Nanobody design against universal stress protein UspA

Target, UspA from Hyphomicrobiales: MFRKILVPVDPGETDFAVHAIETAVGLARQSGGEVRLLAVTPVVGGYVTEFLPPDFEDQLESQTRDKLGALIQASGQPASHASVTTRIGSVYHEVVDEAAEWKADLIVVSSHRPSMATYLIGSNAAKIVRHAPCSVMVVRD

Starting nanobody, numbered sequentially along the chain: DVQLVESGGGLVQPGGSLRLSCAASESIAGIFQLAWYRQGPGEQRELVAVIFLPDLANYADSVKGRFTISRDNAKNMVYLLMSNLRPEDTAVYYCNRGPDYPWGQGTQVTVSS

In silico complex, binder last:
């Protein structure tokens, strides 16, 4: 029975996250458990940092968190058992670190085509499966 | 690699408007940042506008309030809406993910009376 379920979400492809979120919510309903959505954004490229206002990264985090909040709210997961968070870095590293820090007992990921590779080089789902500190469920569409 | 092809340039009068398009050969939904650059005659290529996932943009001071970058991930398109154009906006415009990626042919914008 899974009680702390982490769902990595690509904020640029929220349609692909819906099935993974629905799966996690269904499992959490069985246990009375929690669902947390995580978005990982890359470090902003150095060539643009002087181009950006000082609070740009805060604005980006806020916008991302708002999108995740809307997604989990739309899923029907009770607010008391739902949370969202953001991290900056390499996708699989930050997912694994969040799972360890939050003590997730399940990670639910979408199996995406490598066409996301320009944001996410290689298959992040495969790397998450190899390195996760807990069970991983790969949801196929 | 994703190929980005620019279009929509042309000759316009000062004060006019144009919308540039950037068509991607593959999905851009996972591409964290996309940008428009421009290069005027005898000048170096400069960053004009950048857009980050999920939907946050910033602009060069010279174009703020006149240019709007947007992306349509479903159509694999990036746009630059240019309004109140000035002669100094005359340049070849390029769409790219960053300077380490291959450049396309660009699209010429000429602002002249």
């Amino acid at each position: 029975m899974f009680r702390k379920i982490l769902v990595p979400v690509d904020p640029g492809e929220t349609d692909f996250a819906v099935h993974a979120i629905e799966t996690a919510v269904g499992l959490a309903r069985q246990s009375g458990g929690e669902v947390r959505l995580l978005a990982v954004t890359p470090v902003v490229g150095g060539y643009v940092t002087e181009f950006l206002p000082p609070d740009f990264e805060d604005q980006l985090e806020s916008q991302t968190r708002d999108k995740l909040g809307a997604l989990i709210q739309a899923s029907g997961q009770p607010a008391s058992h739902a949370s969202v968070t953001t991290r900056i870095g390499s996708v699989y590293h930050e997912v694994v670190d969040e799972a360890a820090e939050w003590k997730a007992d399940l990670i639910v990921v979408s199996s995406h085509r490598p066409s996301m590779a320009t944001y996410l080089i290689g298959s992040n789902a495969a790397k998450i499966v190899r390195h996760a500190p807990c069970s991983v469920m790969v949801v196929r569409d | 690699d994703v190929q980005l092809v620019e279009s929509g340039g042309g000759l316009v009068q000062p004060g006019g408007s144009l919308r540039l398009s950037c068509a991607a050969s593959e999905s851009i939904a996972g591409i964290f940042q996309l940008a428009w650059y421009r290069q005027g005659p005898g000048e170096q290529r400069e960053l004009v506008a950048v857009i980050f996932l999920p939907d946050l943009a910033n602009y060069a001071d010279s174009v703020k309030g006149r240019f709007t970058i947007s992306r349509d991930n479903a159509k694999n398109m990036v746009y630059l809406l240019m309004s109140n154009l000035r002669p100094e906006d005359t340049a070849v415009y390029y769409c790219n993910r960053g300077p380490d990626y291959p450049w396309g042919q660009g699209t010429q914008v000429t602002v002249s009376s």

All structures and binding effects here are computed predictions, not measurements.

Step 1. A29E/F32Y greatly weakens predicted binding. In the starting binder's CDR1, A29 rests against target E13, and F32 covers target T41, P42, V44 and L60. The variant has no reliable pose. Glutamate may repel E13, and the tyrosine hydroxyl may suit that largely nonpolar patch poorly, but the two effects cannot be separated.

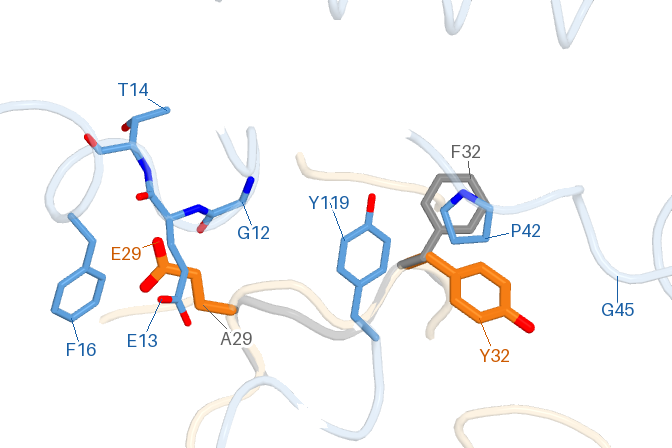
A29E/F32Y overlaid on the earlier pose near target E13 and P42, with old side chains gray, new ones orange and target residues blue. Each close-up shows one of several predicted models, with close polar atoms joined by dashes; the text follows the consensus of the predictions, so the two can differ.

Step 2. F32W/F52M/A57Y is expected to weaken binding sharply. Beforehand, binder F52 in CDR2 sits among target V44, V48, L52 and F56, while binder A57 only grazes F56. The variant cannot be placed with confidence. Losing a ring from this hydrophobic cluster or adding bulk at 32 and 57 could be responsible.

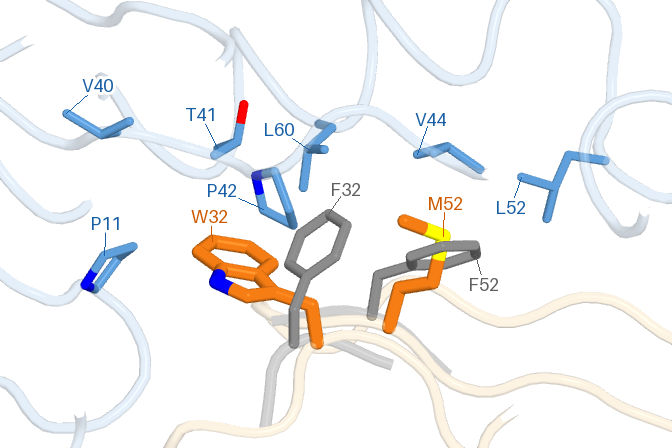
F32W and F52M near target P11, P42, V44 and L52.

Step 3. For P54F, the predicted interface is better than that of the running best. This CDR2 position keeps its contacts with Q63, T64 and K67 on a target helix and now reaches L60, while binder L53 picks up target P11. The larger nonpolar surface apparently outweighs the loss of hydrogen bonds from binder Q33 to the target G45 backbone, and from the binder's D55 and L56 backbone to target Q63. The change is carried forward.

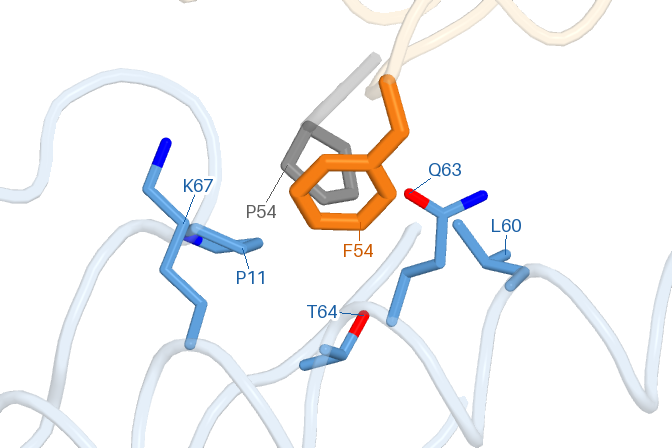
P54F beside target L60, Q63, T64 and K67.

Step 4. Against the target, the G30F/F54I variant performs far worse than the running best in the model. Binder G30 in CDR1 had only brushed target D10, G12 and E13, and F54 lay along the target helix. A ring at 30 might crowd the target loop or distort CDR1, but without a trustworthy pose neither change can be singled out.

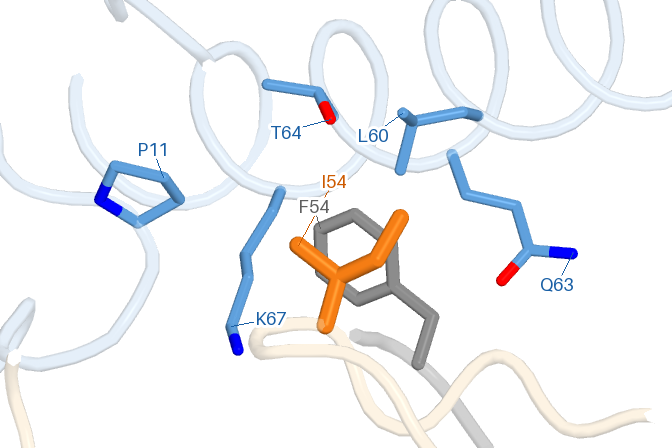
F54I near target P11, L60, Q63 and K67.

Step 5. Q33L/F54I/N58F improves predicted binding. Binder L33 in CDR1 keeps the contact with target V48, and I54 trades target T64 for P11. In CDR2, F58 gives up the asparagine's hydrogen bonds to the target F51 and L52 backbone and lies against L52, P53, F56 and Q59. Binder F52 also reaches target L60, although F32 loses target V44. Nonpolar side chains plausibly match this surface better, and all three changes are kept as a group. The tolerance of I54 here casts suspicion on G30F in step 4.

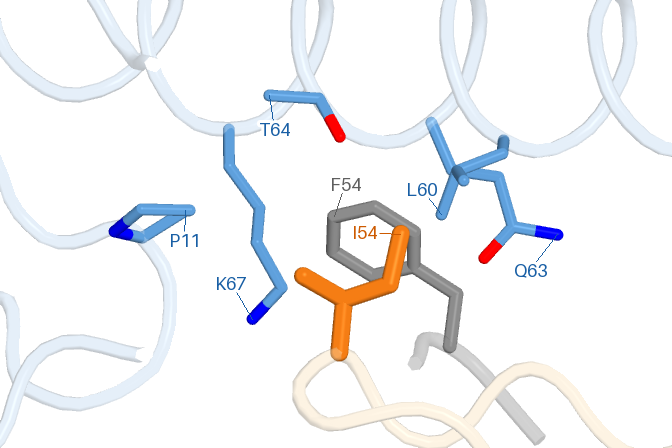
F54I among target P11, L60, Q63, T64 and K67.

Step 6. A29S/F32W is expected to leave binding about as is. Binder S29 adds a hydrogen bond to target E13. W32 stays on target T41 and P42 and exchanges L60 for P11, which looks like an even trade. Neither change is kept.

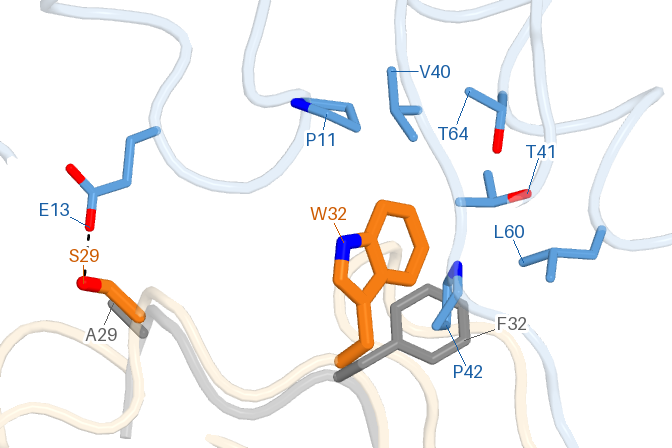
A29S/F32W near target P11, E13, T41 and P42.

Step 7. For A29S/L53I/I54P, the computed interface is worse than that of the running best. Binder S29 again bonds to target E13, and I53 in CDR2 adds target P11. Proline at 54 restores the binder's backbone hydrogen bonds to target Q63 but loses L60. This reverses the trade in step 3 and suggests that packing matters more here, though the proline is not isolated.

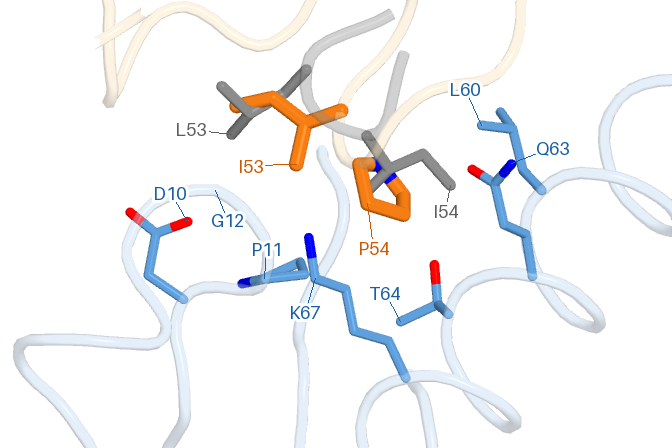
L53I and I54P near target P11, G12, L60 and Q63.

Step 8. The A29S variant is modelled as on par with the running best and is set aside. Its hydrogen bond to target E13 brings no evident benefit, perhaps because it merely replaces bonds to water.

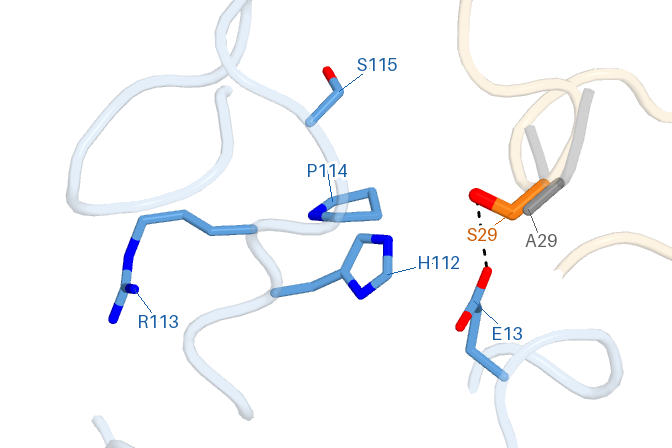
A29S near target E13 and R113.

Step 9. G30P/F58S/Y59F markedly weakens computed binding. Binder S58 touches only target F51, abandoning the ring's contacts with L52, P53, F56 and Q59, and binder F52 loses target V44 and L60. Binder P30 gains target E13, while position 59 in CDR2 still only skims F51. Lost hydrophobic coverage is a plausible cause, though proline may also strain CDR1.

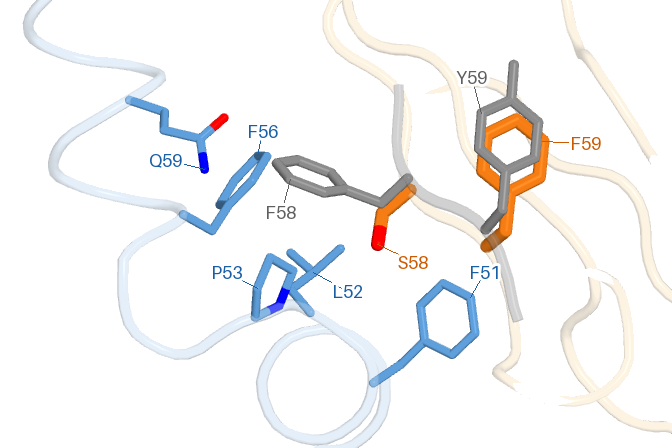
F58S and Y59F near target F51, L52, P53 and F56.

Step 10. L53A/L56P is expected to weaken binding greatly. In CDR2, the shorter A53 scarcely reaches target G12, and P56 retains target L60 and Q63 but loses Q59. Binder F32 also comes off L60. Both changes remove nonpolar surface, and proline may additionally bend the loop.

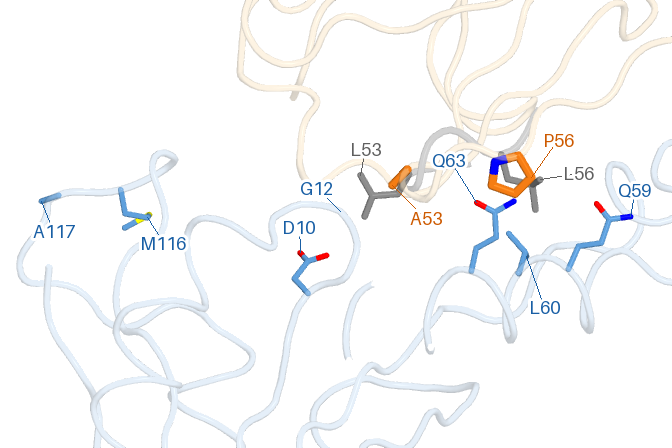
L53A/L56P near target G12, Q59, L60 and Q63.

Step 11. For A29S/F32W/L53I, the predicted interface is roughly equal to that of the running best. Binder S29 bonds to target E13, W32 spans target P11, T41, P42 and L60, and I53 meets target G12 as leucine did. None is adopted. Since A29S and L53I are tolerated here, I54P becomes the likelier cause of the loss in step 7.

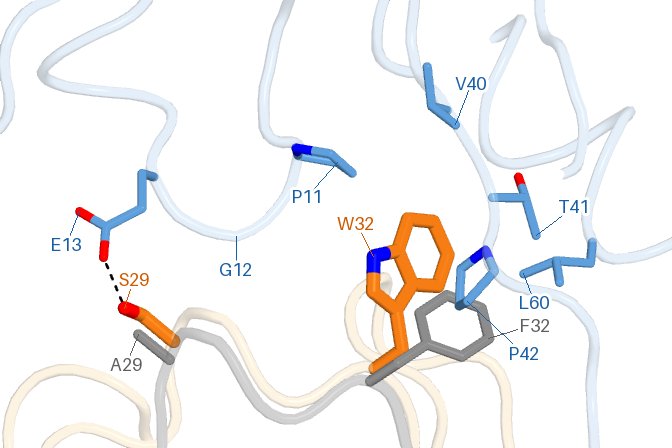
A29S and F32W near target P11, E13, P42 and L60.

Step 12. Against the target, the F32W/G98I variant is predicted to perform better than the running best. Binder W32 again swaps target L60 for P11. In CDR3, G98 hardly touched target Y47, whereas I98 presses against target V48. Target Y47 changes partners, leaving binder R97 and P99 to hydrogen-bond with Y37 and rest on L47 in the binder's framework. Binder L33 also gains target V44. The earlier neutral W32 variants hint that the new nonpolar side chain at 98 matters, but it is never tested alone. Both changes are carried forward.

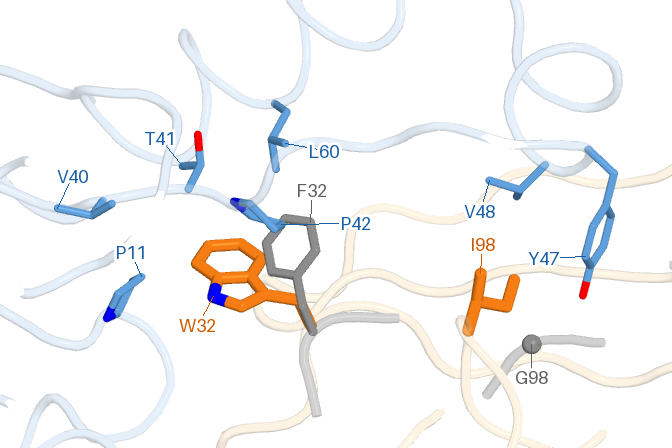
F32W/G98I near target P11, P42, Y47 and V48.

Step 13. I54P severely weakens modelled binding. Binder I54 bridged target P11 and the helix residues L60, Q63, T64 and K67, while proline makes no steady contact. Binder L33 loses target V44, and L53 loses target G12. A new salt bridge between binder D55 and target K67 does not compensate. This single change supports the need for a sizeable hydrophobic side chain at 54.

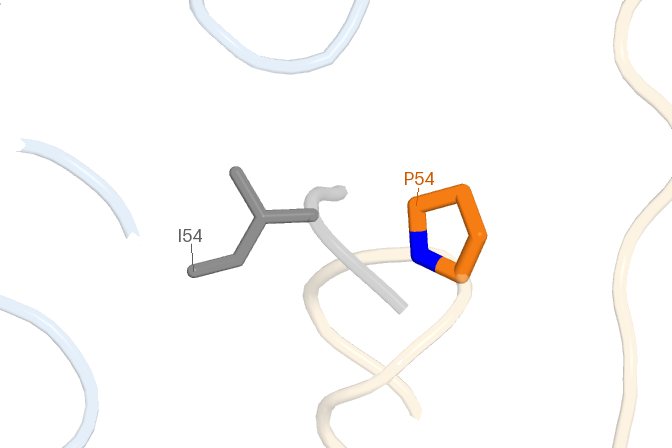
I54P with the old binder overlaid on the new pose and no target residue close enough to draw.

Step 14. E26D/F52Y is expected to weaken binding substantially. Binder E26 in CDR1 had only a glancing contact with target M116, which aspartate lacks. Binder Y52 keeps target V44 and L60 but loses L52 and F56. A hydroxyl in this hydrophobic cluster seems the likelier problem, although E26D cannot be excluded.

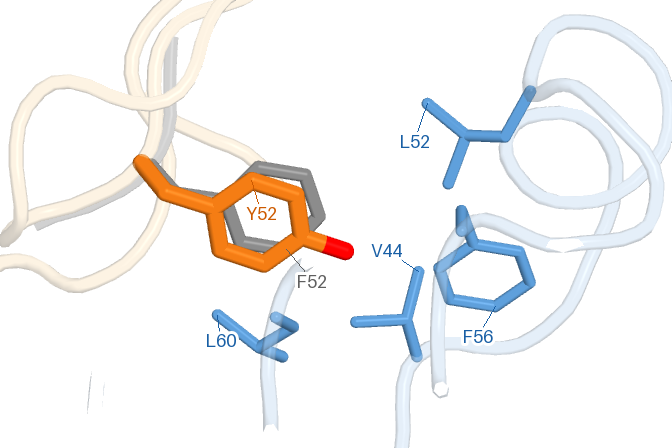
F52Y among target V44, L52, F56 and L60.

Step 15. For A29L/F52Y/L56Y, the predicted interface is far worse than that of the running best. No dependable pose emerges to explain it. The suspect hydroxyl at 52 returns, together with extra bulk where binder A29 met target E13 and binder L56 met target Q59, L60 and Q63.

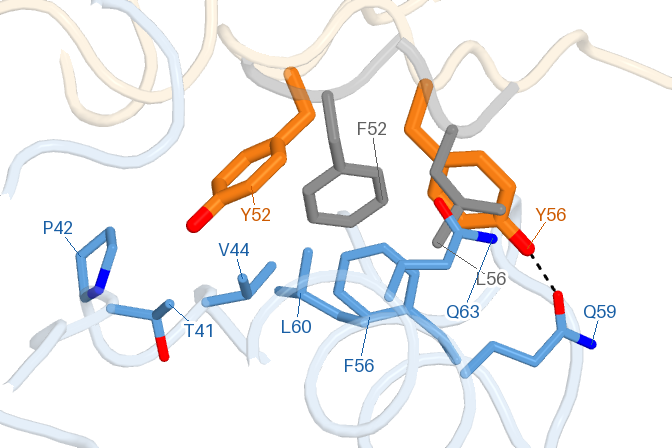
F52Y and L56Y near target V44, F56, Q59 and L60.

Step 16. The G30S variant performs about on par with the running best in the prediction and is not kept. Binder G30 just grazes target A117, and serine makes no lasting contact, so a small side chain seems to matter little at this edge.

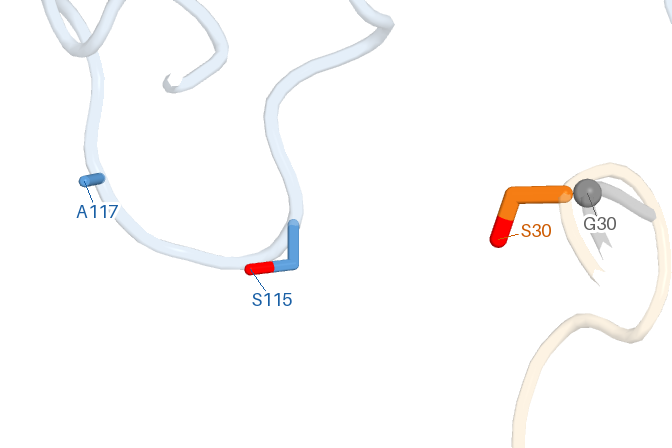
G30S near target S115 and A117.

The best design overall comes from step 12. It carries F32W/Q33L/P54I/N58F/G98I relative to the start and is predicted to bind far better, with a confidently modelled interface.

Final nanobody: DVQLVESGGGLVQPGGSLRLSCAASESIAGIWLLAWYRQGPGEQRELVAVIFLIDLAFYADSVKGRFTISRDNAKNMVYLLMSNLRPEDTAVYYCNRIPDYPWGQGTQVTVSS

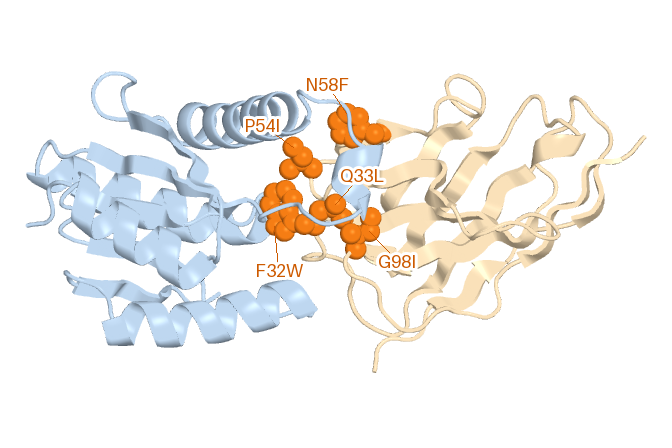
The final complex, with the target pale blue, the binder pale orange and side chains that differ from the start as orange spheres.

The predictions favor a mostly hydrophobic binding face centered on CDR2. They favor phenylalanine at binder position 52 against target V44, L52, F56 and L60, and isoleucine or phenylalanine at 54 against the target helix from L60 to K67. The best design also has leucines at 53 and 56, and a ring at 58 over target L52, P53, F56 and Q59. Around this core, binder position 32 accepts phenylalanine or tryptophan over target T41 and P42, aliphatic side chains at 33 and 98 meet target V44 and V48, and the framework holds target Y47 and F51.

The clearest thing to avoid is proline at 54. Tyrosine or methionine at 52, smaller residues at 53, 56 or 58, glutamate or leucine at 29, and phenylalanine or proline at 30 all appear in much poorer variants, though always alongside other changes. An added hydrogen bond to target E13 brings no predicted gain, while every predicted improvement adds nonpolar surface.